# A minibinder against the TsaE surface

The binder covers a surface of exposed loops, a neighboring β-strand and a hydrophobic patch where strands meet helical segments. The target is the tRNA threonylcarbamoyladenosine biosynthesis protein TsaE from an unclassified member of candidate division Zixibacteria.

Target sequence: MNRISHSEKDTFDFGHDFASRLSANDFIGLYGELGAGKTAFTRGLCRGLGCLVEAHSPTYNIVNIYPGRIEVVHIDLYRIENDLDEIGWTDLIDSGRVVIVEWAEKAKKELPNKRFDVFFAVIDENQRQIRIEQINDFGN

The binder has 63 residues and meets TsaE with two helices and their connecting loop.

Starting sequence: HMSEEEKKIEKFIKENPDLRKEILKVAIKILKQGGLSKADPKVVEKYKKLNNELFEKFEKAMQ

A model of the two together, with the target as the first chain:
């Protein structure tokens, strides 16, 4: 799934549309530079999942928890150096939640084999490329 | 090269390591207790207080 976004609102709407493909236990990794649209996409996604509060960047506090129809855990790994193990991904997998991780490349090999990866690239001042891949790495 | 915004975020992180670790521990405790609706209300209140404190410091740092 690949889309060119022309505004923050367009990025929000793409996230909202994508939410219809998600259910409890889904894991989403977000990849892209600061300002590439990750938070706007996440706000749309959380609205589509029925979150009772508006999503916001967890850069300052690492983990936000959003109540709603499905509880959403929103994690930002920006400049996480030595505390990755303390987050405990395995405790969140299959817990009935949707987990969204910004800067997911920092998680290295701890990401679940079944997930969605969303890549954000800045094309120019108004345009972003957003690519969604479904990952199912079953080795056998 | 880091942007001006990235430099401010990095400084904030270096200046607030203990508070950031504490809020992370409390968030994980809430999740293990079944989330915001089922966790001990005292733990949820502590999370909200720490979250507000850290957010205020972050907002000042980004100015």
């Amino acid at each position: 799934m690949n889309r060119i976004s022309h505004s923050e609102k367009d990025t929000f709407d793409f996230g909202h549309d994508f939410a219809s493909r998600l259910s409890a236990n889904d894991f989403i990794g977000l990849y892209g530079e600061l300002g590439a649209g990750k938070t706007a996409f996440t706000r749309g996604l959380c609205r589509g999942l029925g979150c009772l509060v508006e999503a916001h960047s967890p850069t300052y506090n690492i983990v936000n928890i959003y109540p709603g129809r499905i509880e959403v855990v929103h994690i930002d790994l920006y400049r996480i150096e030595n505390d990755l193990d303390e987050i405990g991904w395995t405790d969140l997998i299959d817990s009935g939640r949707v987990v969204i991780v910004e800067w997911a490349e920092k998680a290295k090999k701890e990401l679940p084999n079944k997930r969605f990866d969303v890549f954000f690239a800045v094309i120019d001042e108004n345009q972003r490329q957003i690519r969604i891949e479904q990952i199912n790495d079953f080795g056998n | 090269h880091m942007s001006e915004e990235e430099k401010k975020i990095e400084k904030f992180i270096k200046e607030n390591p203990d508070l950031r670790k504490e809020i992370l521990k409390v968030a994980i405790k809430i999740l293990k207790q079944g989330g915001l609706s089922k966790a001990d209300p005292k733990v949820v209140e502590k999370y909200k207080k720490l979250n507000n404190e850290l957010f205020e410091k972050f907002e000042k740092a980004m100015q």

All structures and binding outcomes here are computed, and none is measured. Each variant is compared with the reference, the best design so far.

## Around the target's Tyr60 loop

Val26Ala shortens a residue on the binder's first helix that has no steady target contact. Computed binding goes up, and the variant becomes the reference. Ala26 makes no steady contact either. Elsewhere, binder Asn51 gains a hydrogen bond to target Asn64, while binder Arg20 and Tyr47 lose contacts. These shifts do not clearly explain the gain.

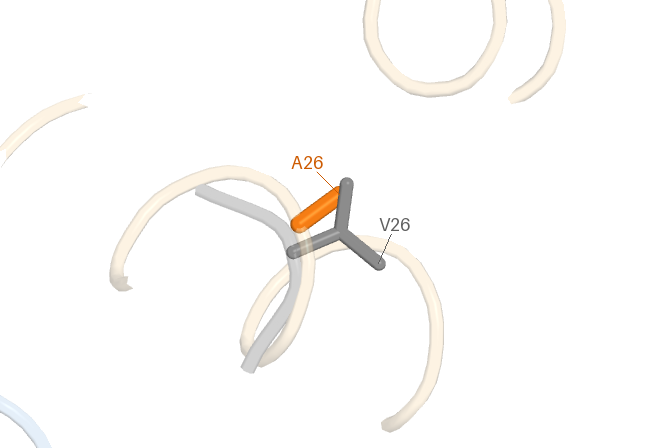
Val26Ala, with the old side chain in gray and the new in orange; target residues, blue in close-ups, are too distant to appear here. Only one of the repeated predictions is pictured each time, with dashes for its possible hydrogen bonds; only those that persist from model to model count as bonds in the text.

Leu54Ala and Phe55Ile change the second helix, where Leu54 rests against target Tyr60 and Asn61, and Phe55 against target His56 and Tyr60. The pair outperforms the reference in silico and is carried forward. Ala54 keeps only Tyr60, and Ile55 only His56. Binder Asn16 now lies against Tyr60 and hydrogen-bonds to it through its own backbone. Less bulk may let the tyrosine settle toward the first helix, though neither substitution can be credited alone.

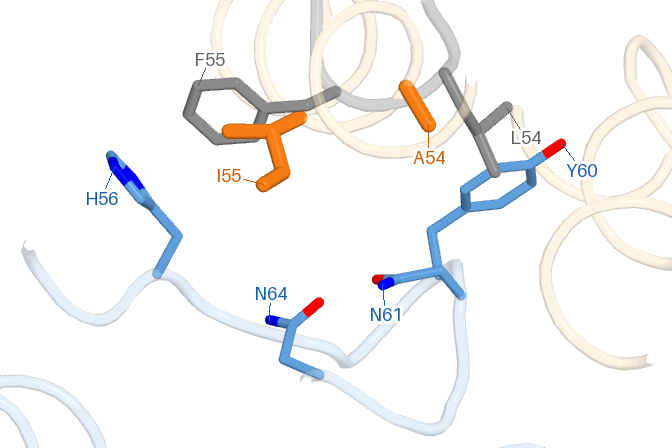
Leu54Ala and Phe55Ile beside target His56, Tyr60, Asn61 and Asn64.

The next variant combines Glu6Leu, Phe12Arg and Ile55Thr. Glu6 touches target Leu34 and hydrogen-bonds to target Tyr78, while Phe12 and Ile55 meet target Tyr60 and His56, respectively. The combination is computed to be unfavorable. Leu6 keeps Leu34 but cannot form the hydrogen bond, Arg12 only grazes Tyr60, and Thr55 has no steady partner. Any of these losses could contribute.

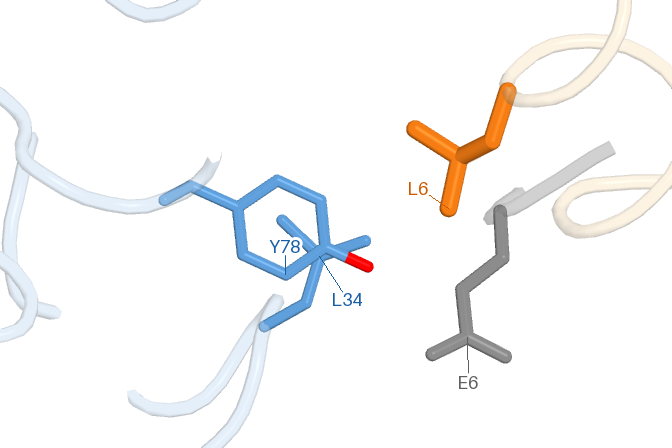
Glu6Leu with target Leu34 and Tyr78.

Ile9Arg and Ala54Leu come together. Ile9 sits among target Leu34, Thr59 and Tyr78, and Ala54 touches target Tyr60. Computed binding goes down sharply. Arg9 leaves its predecessor's partners and merely brushes Tyr60. Leu54 still touches that ring, but binder Asn16 and Leu19 lose it. A charge probably suits the largely nonpolar site at position 9 poorly, and renewed bulk at 54 may add to the cost.

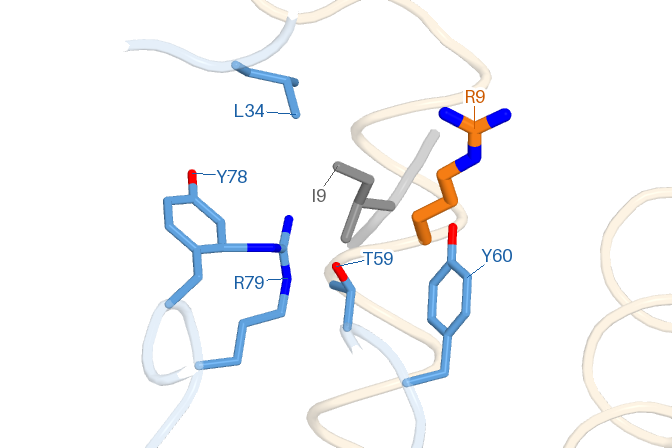
Ile9Arg among target Leu34, Thr59, Tyr60, Tyr78 and Arg79.

Ala27Pro alters a contact with target Val63, and the accompanying Phe58Met replaces a ring lying against target Thr59 and Tyr60. This variant is predicted to destabilize the complex strongly. Pro27 keeps Val63, while Met58 retains only Tyr60. Proline lacks the amide hydrogen that a helix uses, so both helix strain and the missing ring are plausible causes.

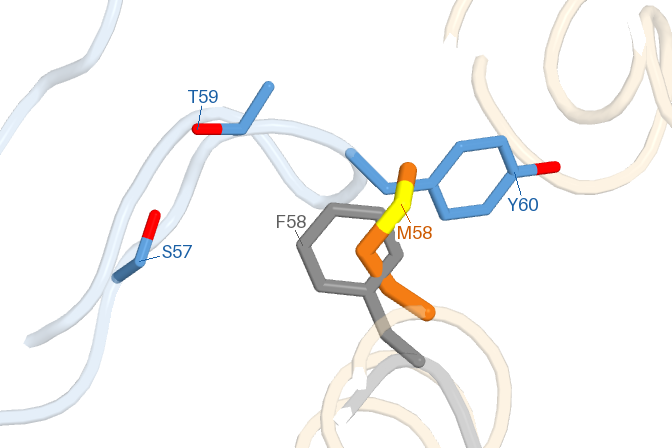
Phe58Met beside target Ser57, Thr59 and Tyr60.

## The target's Ile65 patch and His56 edge

Leu31Phe enlarges a residue nestled against target Ile65, Val73 and Leu92, whose backbone hydrogen-bonds to target Arg97. The variant underperforms in silico. Phe31 keeps the hydrophobic partners and adds target Val63, but the Arg97 bond disappears. The larger ring may fit only by displacing the binder's backbone.

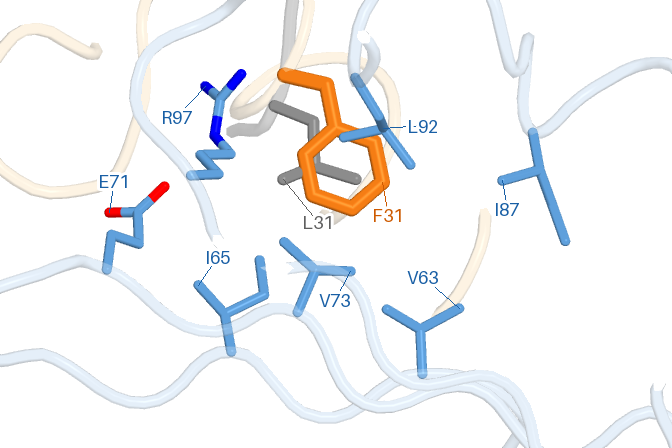
Leu31Phe with target Val63, Ile65, Val73, Leu92 and Arg97.

Leu36Gln lies in the binder's loop, where leucine covers target Ile65 and Pro67 and makes a backbone hydrogen bond to target Glu71. The substitution is computed to be highly unfavorable. Gln36 holds on to Ile65 and Glu71 and adds a hydrogen bond to the Ile65 backbone, but loses Pro67. The polar bond apparently cannot replace the nonpolar cover.

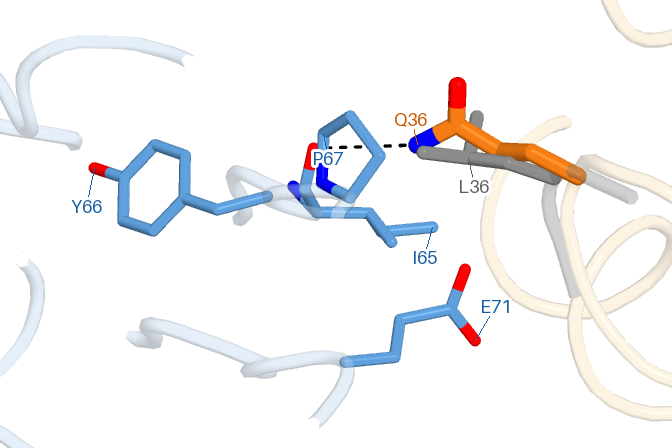
Leu36Gln against target Ile65, Tyr66, Pro67 and Glu71.

Ile55Lys puts a charge where isoleucine leans on target His56. Computed binding goes down. Lys55 contacts target Tyr60 instead, and the backbone of binder Asn16 loses its hydrogen bond to that tyrosine. The long side chain may disturb Tyr60 while leaving His56 less covered.

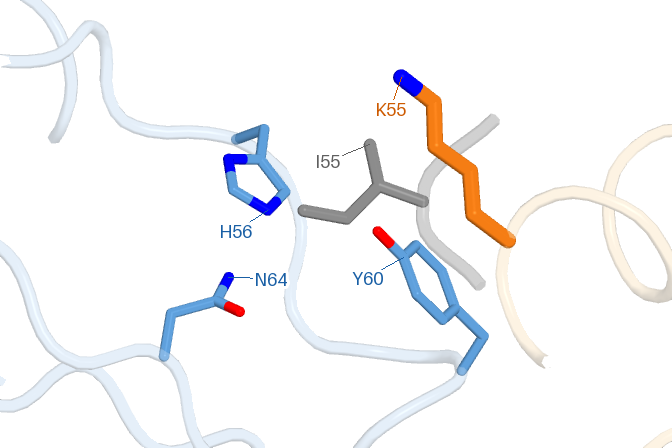
Ile55Lys near target His56, Tyr60 and Asn64.

Leu31Ala trims the side chain that meets target Ile65, Val73 and Leu92. It underperforms the reference by a wide margin in silico. Ala31 only skims target Leu92, Ser95 and Arg97, probably leaving the patch unfilled. Taken with the phenylalanine variant, this suggests that the site prefers leucine's size and shape.

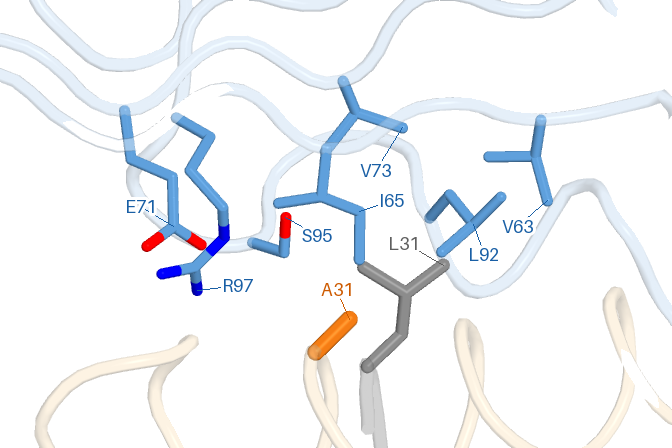
Leu31Ala with target Ile65, Val73, Leu92, Ser95 and Arg97.

## The target's central strand and neighboring helix

Pro17Gln, Ile23Tyr and Ile28Val all fall on the first helix. Pro17 has no steady partner, Ile23 touches target Asn61, and Ile28 meets target Glu86 and Ile87. The set is predicted to stabilize the complex and becomes the reference. Tyr23 lies along target Asn61 and Val63, hydrogen-bonding to target Asn61, Asn64 and the Val63 backbone. Gln17 makes no steady contact, and Val28 hardly reaches Glu86 and Ile87. The tyrosine's network is an attractive explanation, but removing a helical proline may also help, and the effects are not separated.

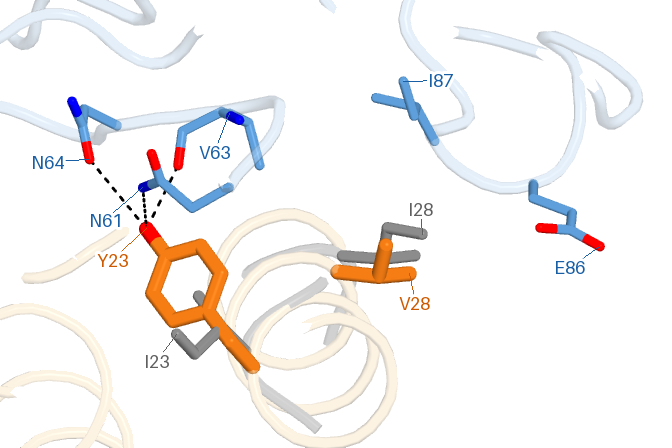
Ile23Tyr and Ile28Val with target Asn61, Val63, Asn64, Glu86 and Ile87.

Leu24Phe is paired with Gly34Val. Leu24 rests on target Ile62, and Gly34, in the loop, just reaches target Arg97. Computed binding drops steeply. Phe24 keeps Ile62 and adds target Val63, Glu86 and Ile87, while Val34 stays in marginal contact with Arg97. The contacts do not explain the drop, though crowding at 24 or losing glycine's backbone freedom might.

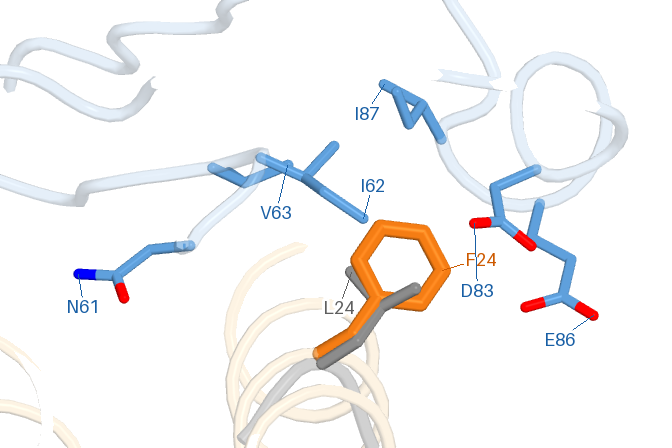
Leu24Phe among target Ile62, Val63, Glu86 and Ile87.

## The target's loops at Thr59 and Arg79

Phe58Met now appears alone, replacing the ring against target Thr59 and Tyr60. It is computed to be strongly unfavorable. Met58 again keeps Tyr60 and loses Thr59, so the substitution is costly even without Pro27. A flexible chain probably cannot reproduce the ring's broad face.

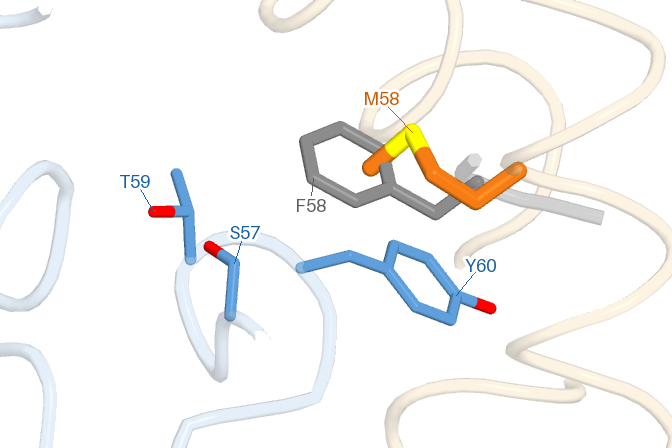
Phe58Met with target Ser57, Thr59 and Tyr60.

Asn16Ile changes the residue that touches target Tyr60 and bonds to it through the binder backbone. A large destabilization of the complex is predicted. Ile16 has no steady contact, and binder Ile9 loses target Leu34, Thr59 and Tyr78. The β-branched side chain may disfavor a backbone shape that asparagine allows, shifting the start of the helix.

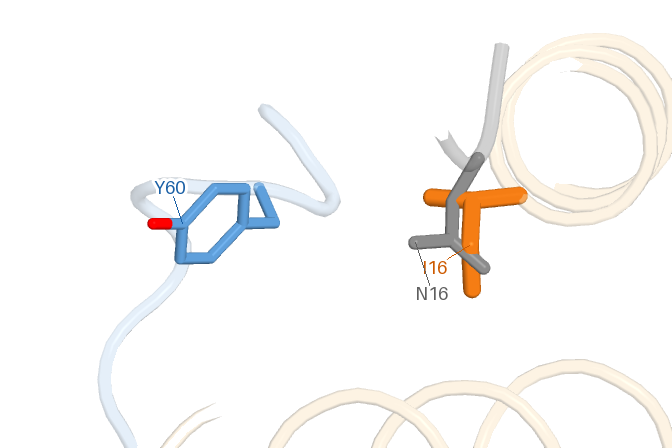
Asn16Ile beside target Tyr60.

Glu10Lys, Leu24Arg and Ile55Lys each add positive charge. Glu10 forms a salt bridge with target Arg79, Leu24 touches target Ile62, and Ile55 touches target His56. In silico, the variant underperforms badly. Lys10 puts a like charge beside Arg79. Arg24 trades Ile62 for target Ile87 and a salt bridge to target Glu86, while Lys55 again moves to target Tyr60. Repulsion and lost packing plausibly outweigh the new contacts, though each substitution's share is unknown.

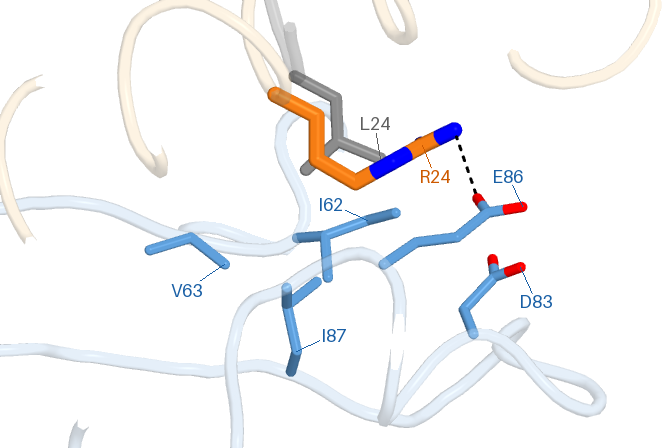
Leu24Arg near target Ile62, Asp83, Glu86 and Ile87.

Ile55Arg changes only the side chain resting on target His56. Computed binding goes down. Arg55 keeps that contact, but binder Glu59 loses its hydrogen bond to His56, and binder Ala54 parts from target Asn61. As with lysine, a long charged side chain seems to unsettle its neighbors.

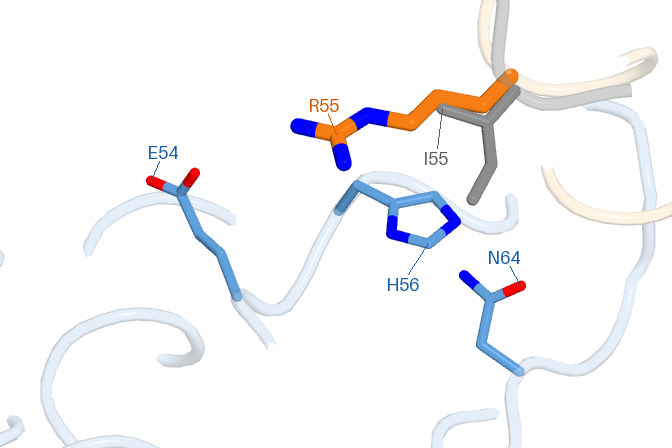
Ile55Arg with target Glu54, His56 and Asn64.

Phe58Ile puts a branched aliphatic group in place of the ring on target Thr59 and Tyr60. The substitution is predicted to destabilize the complex markedly. Like methionine, Ile58 reaches only Tyr60, which suggests that hydrophobicity alone is not enough here.

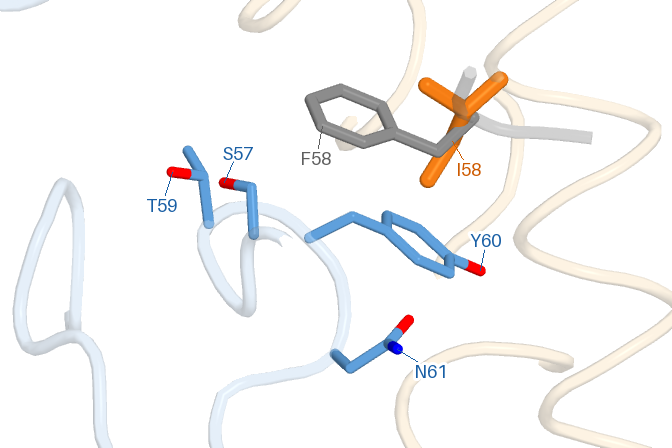
Phe58Ile beside target Ser57, Thr59, Tyr60 and Asn61.

## The whole interface

The best design overall carries Pro17Gln, Ile23Tyr, Val26Ala, Ile28Val, Leu54Ala and Phe55Ile. It far outperforms the starting design in silico, and its interface is predicted with confidence.

Final sequence: HMSEEEKKIEKFIKENQDLRKEYLKAAVKILKQGGLSKADPKVVEKYKKLNNEAIEKFEKAMQ

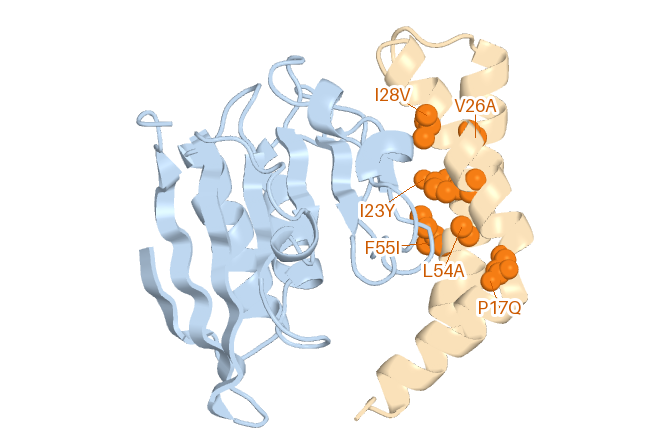
The final complex, with the target in pale blue, the binder in pale orange and side chains that differ from the start as orange spheres.

The predictions favor a binder that surrounds target Tyr60, here using Phe12, Asn16, Leu19, Arg20, Ala54 and Phe58. Single substitutions support keeping the aromatic ring at 58 and asparagine at 16. Nearby, a small residue at 54 with isoleucine at 55 is favored as a pair. At the target's Ile65 patch, leucine is preferred at binder positions 31 and 36: a larger or smaller residue at 31, or glutamine at 36, lowers computed binding.

Evidence from combined substitutions is less direct. It favors a nonpolar residue at binder position 9, an acid at 10 facing target Arg79, leucine at 24, and a tyrosine at 23 that hydrogen-bonds to target Asn61, Val63 and Asn64. The predictions disfavor positive charges in place of nonpolar contacts, and they suggest caution with a mid-helix proline or replacement of the loop glycine. Extra contacts alone do not ensure better computed binding on this surface.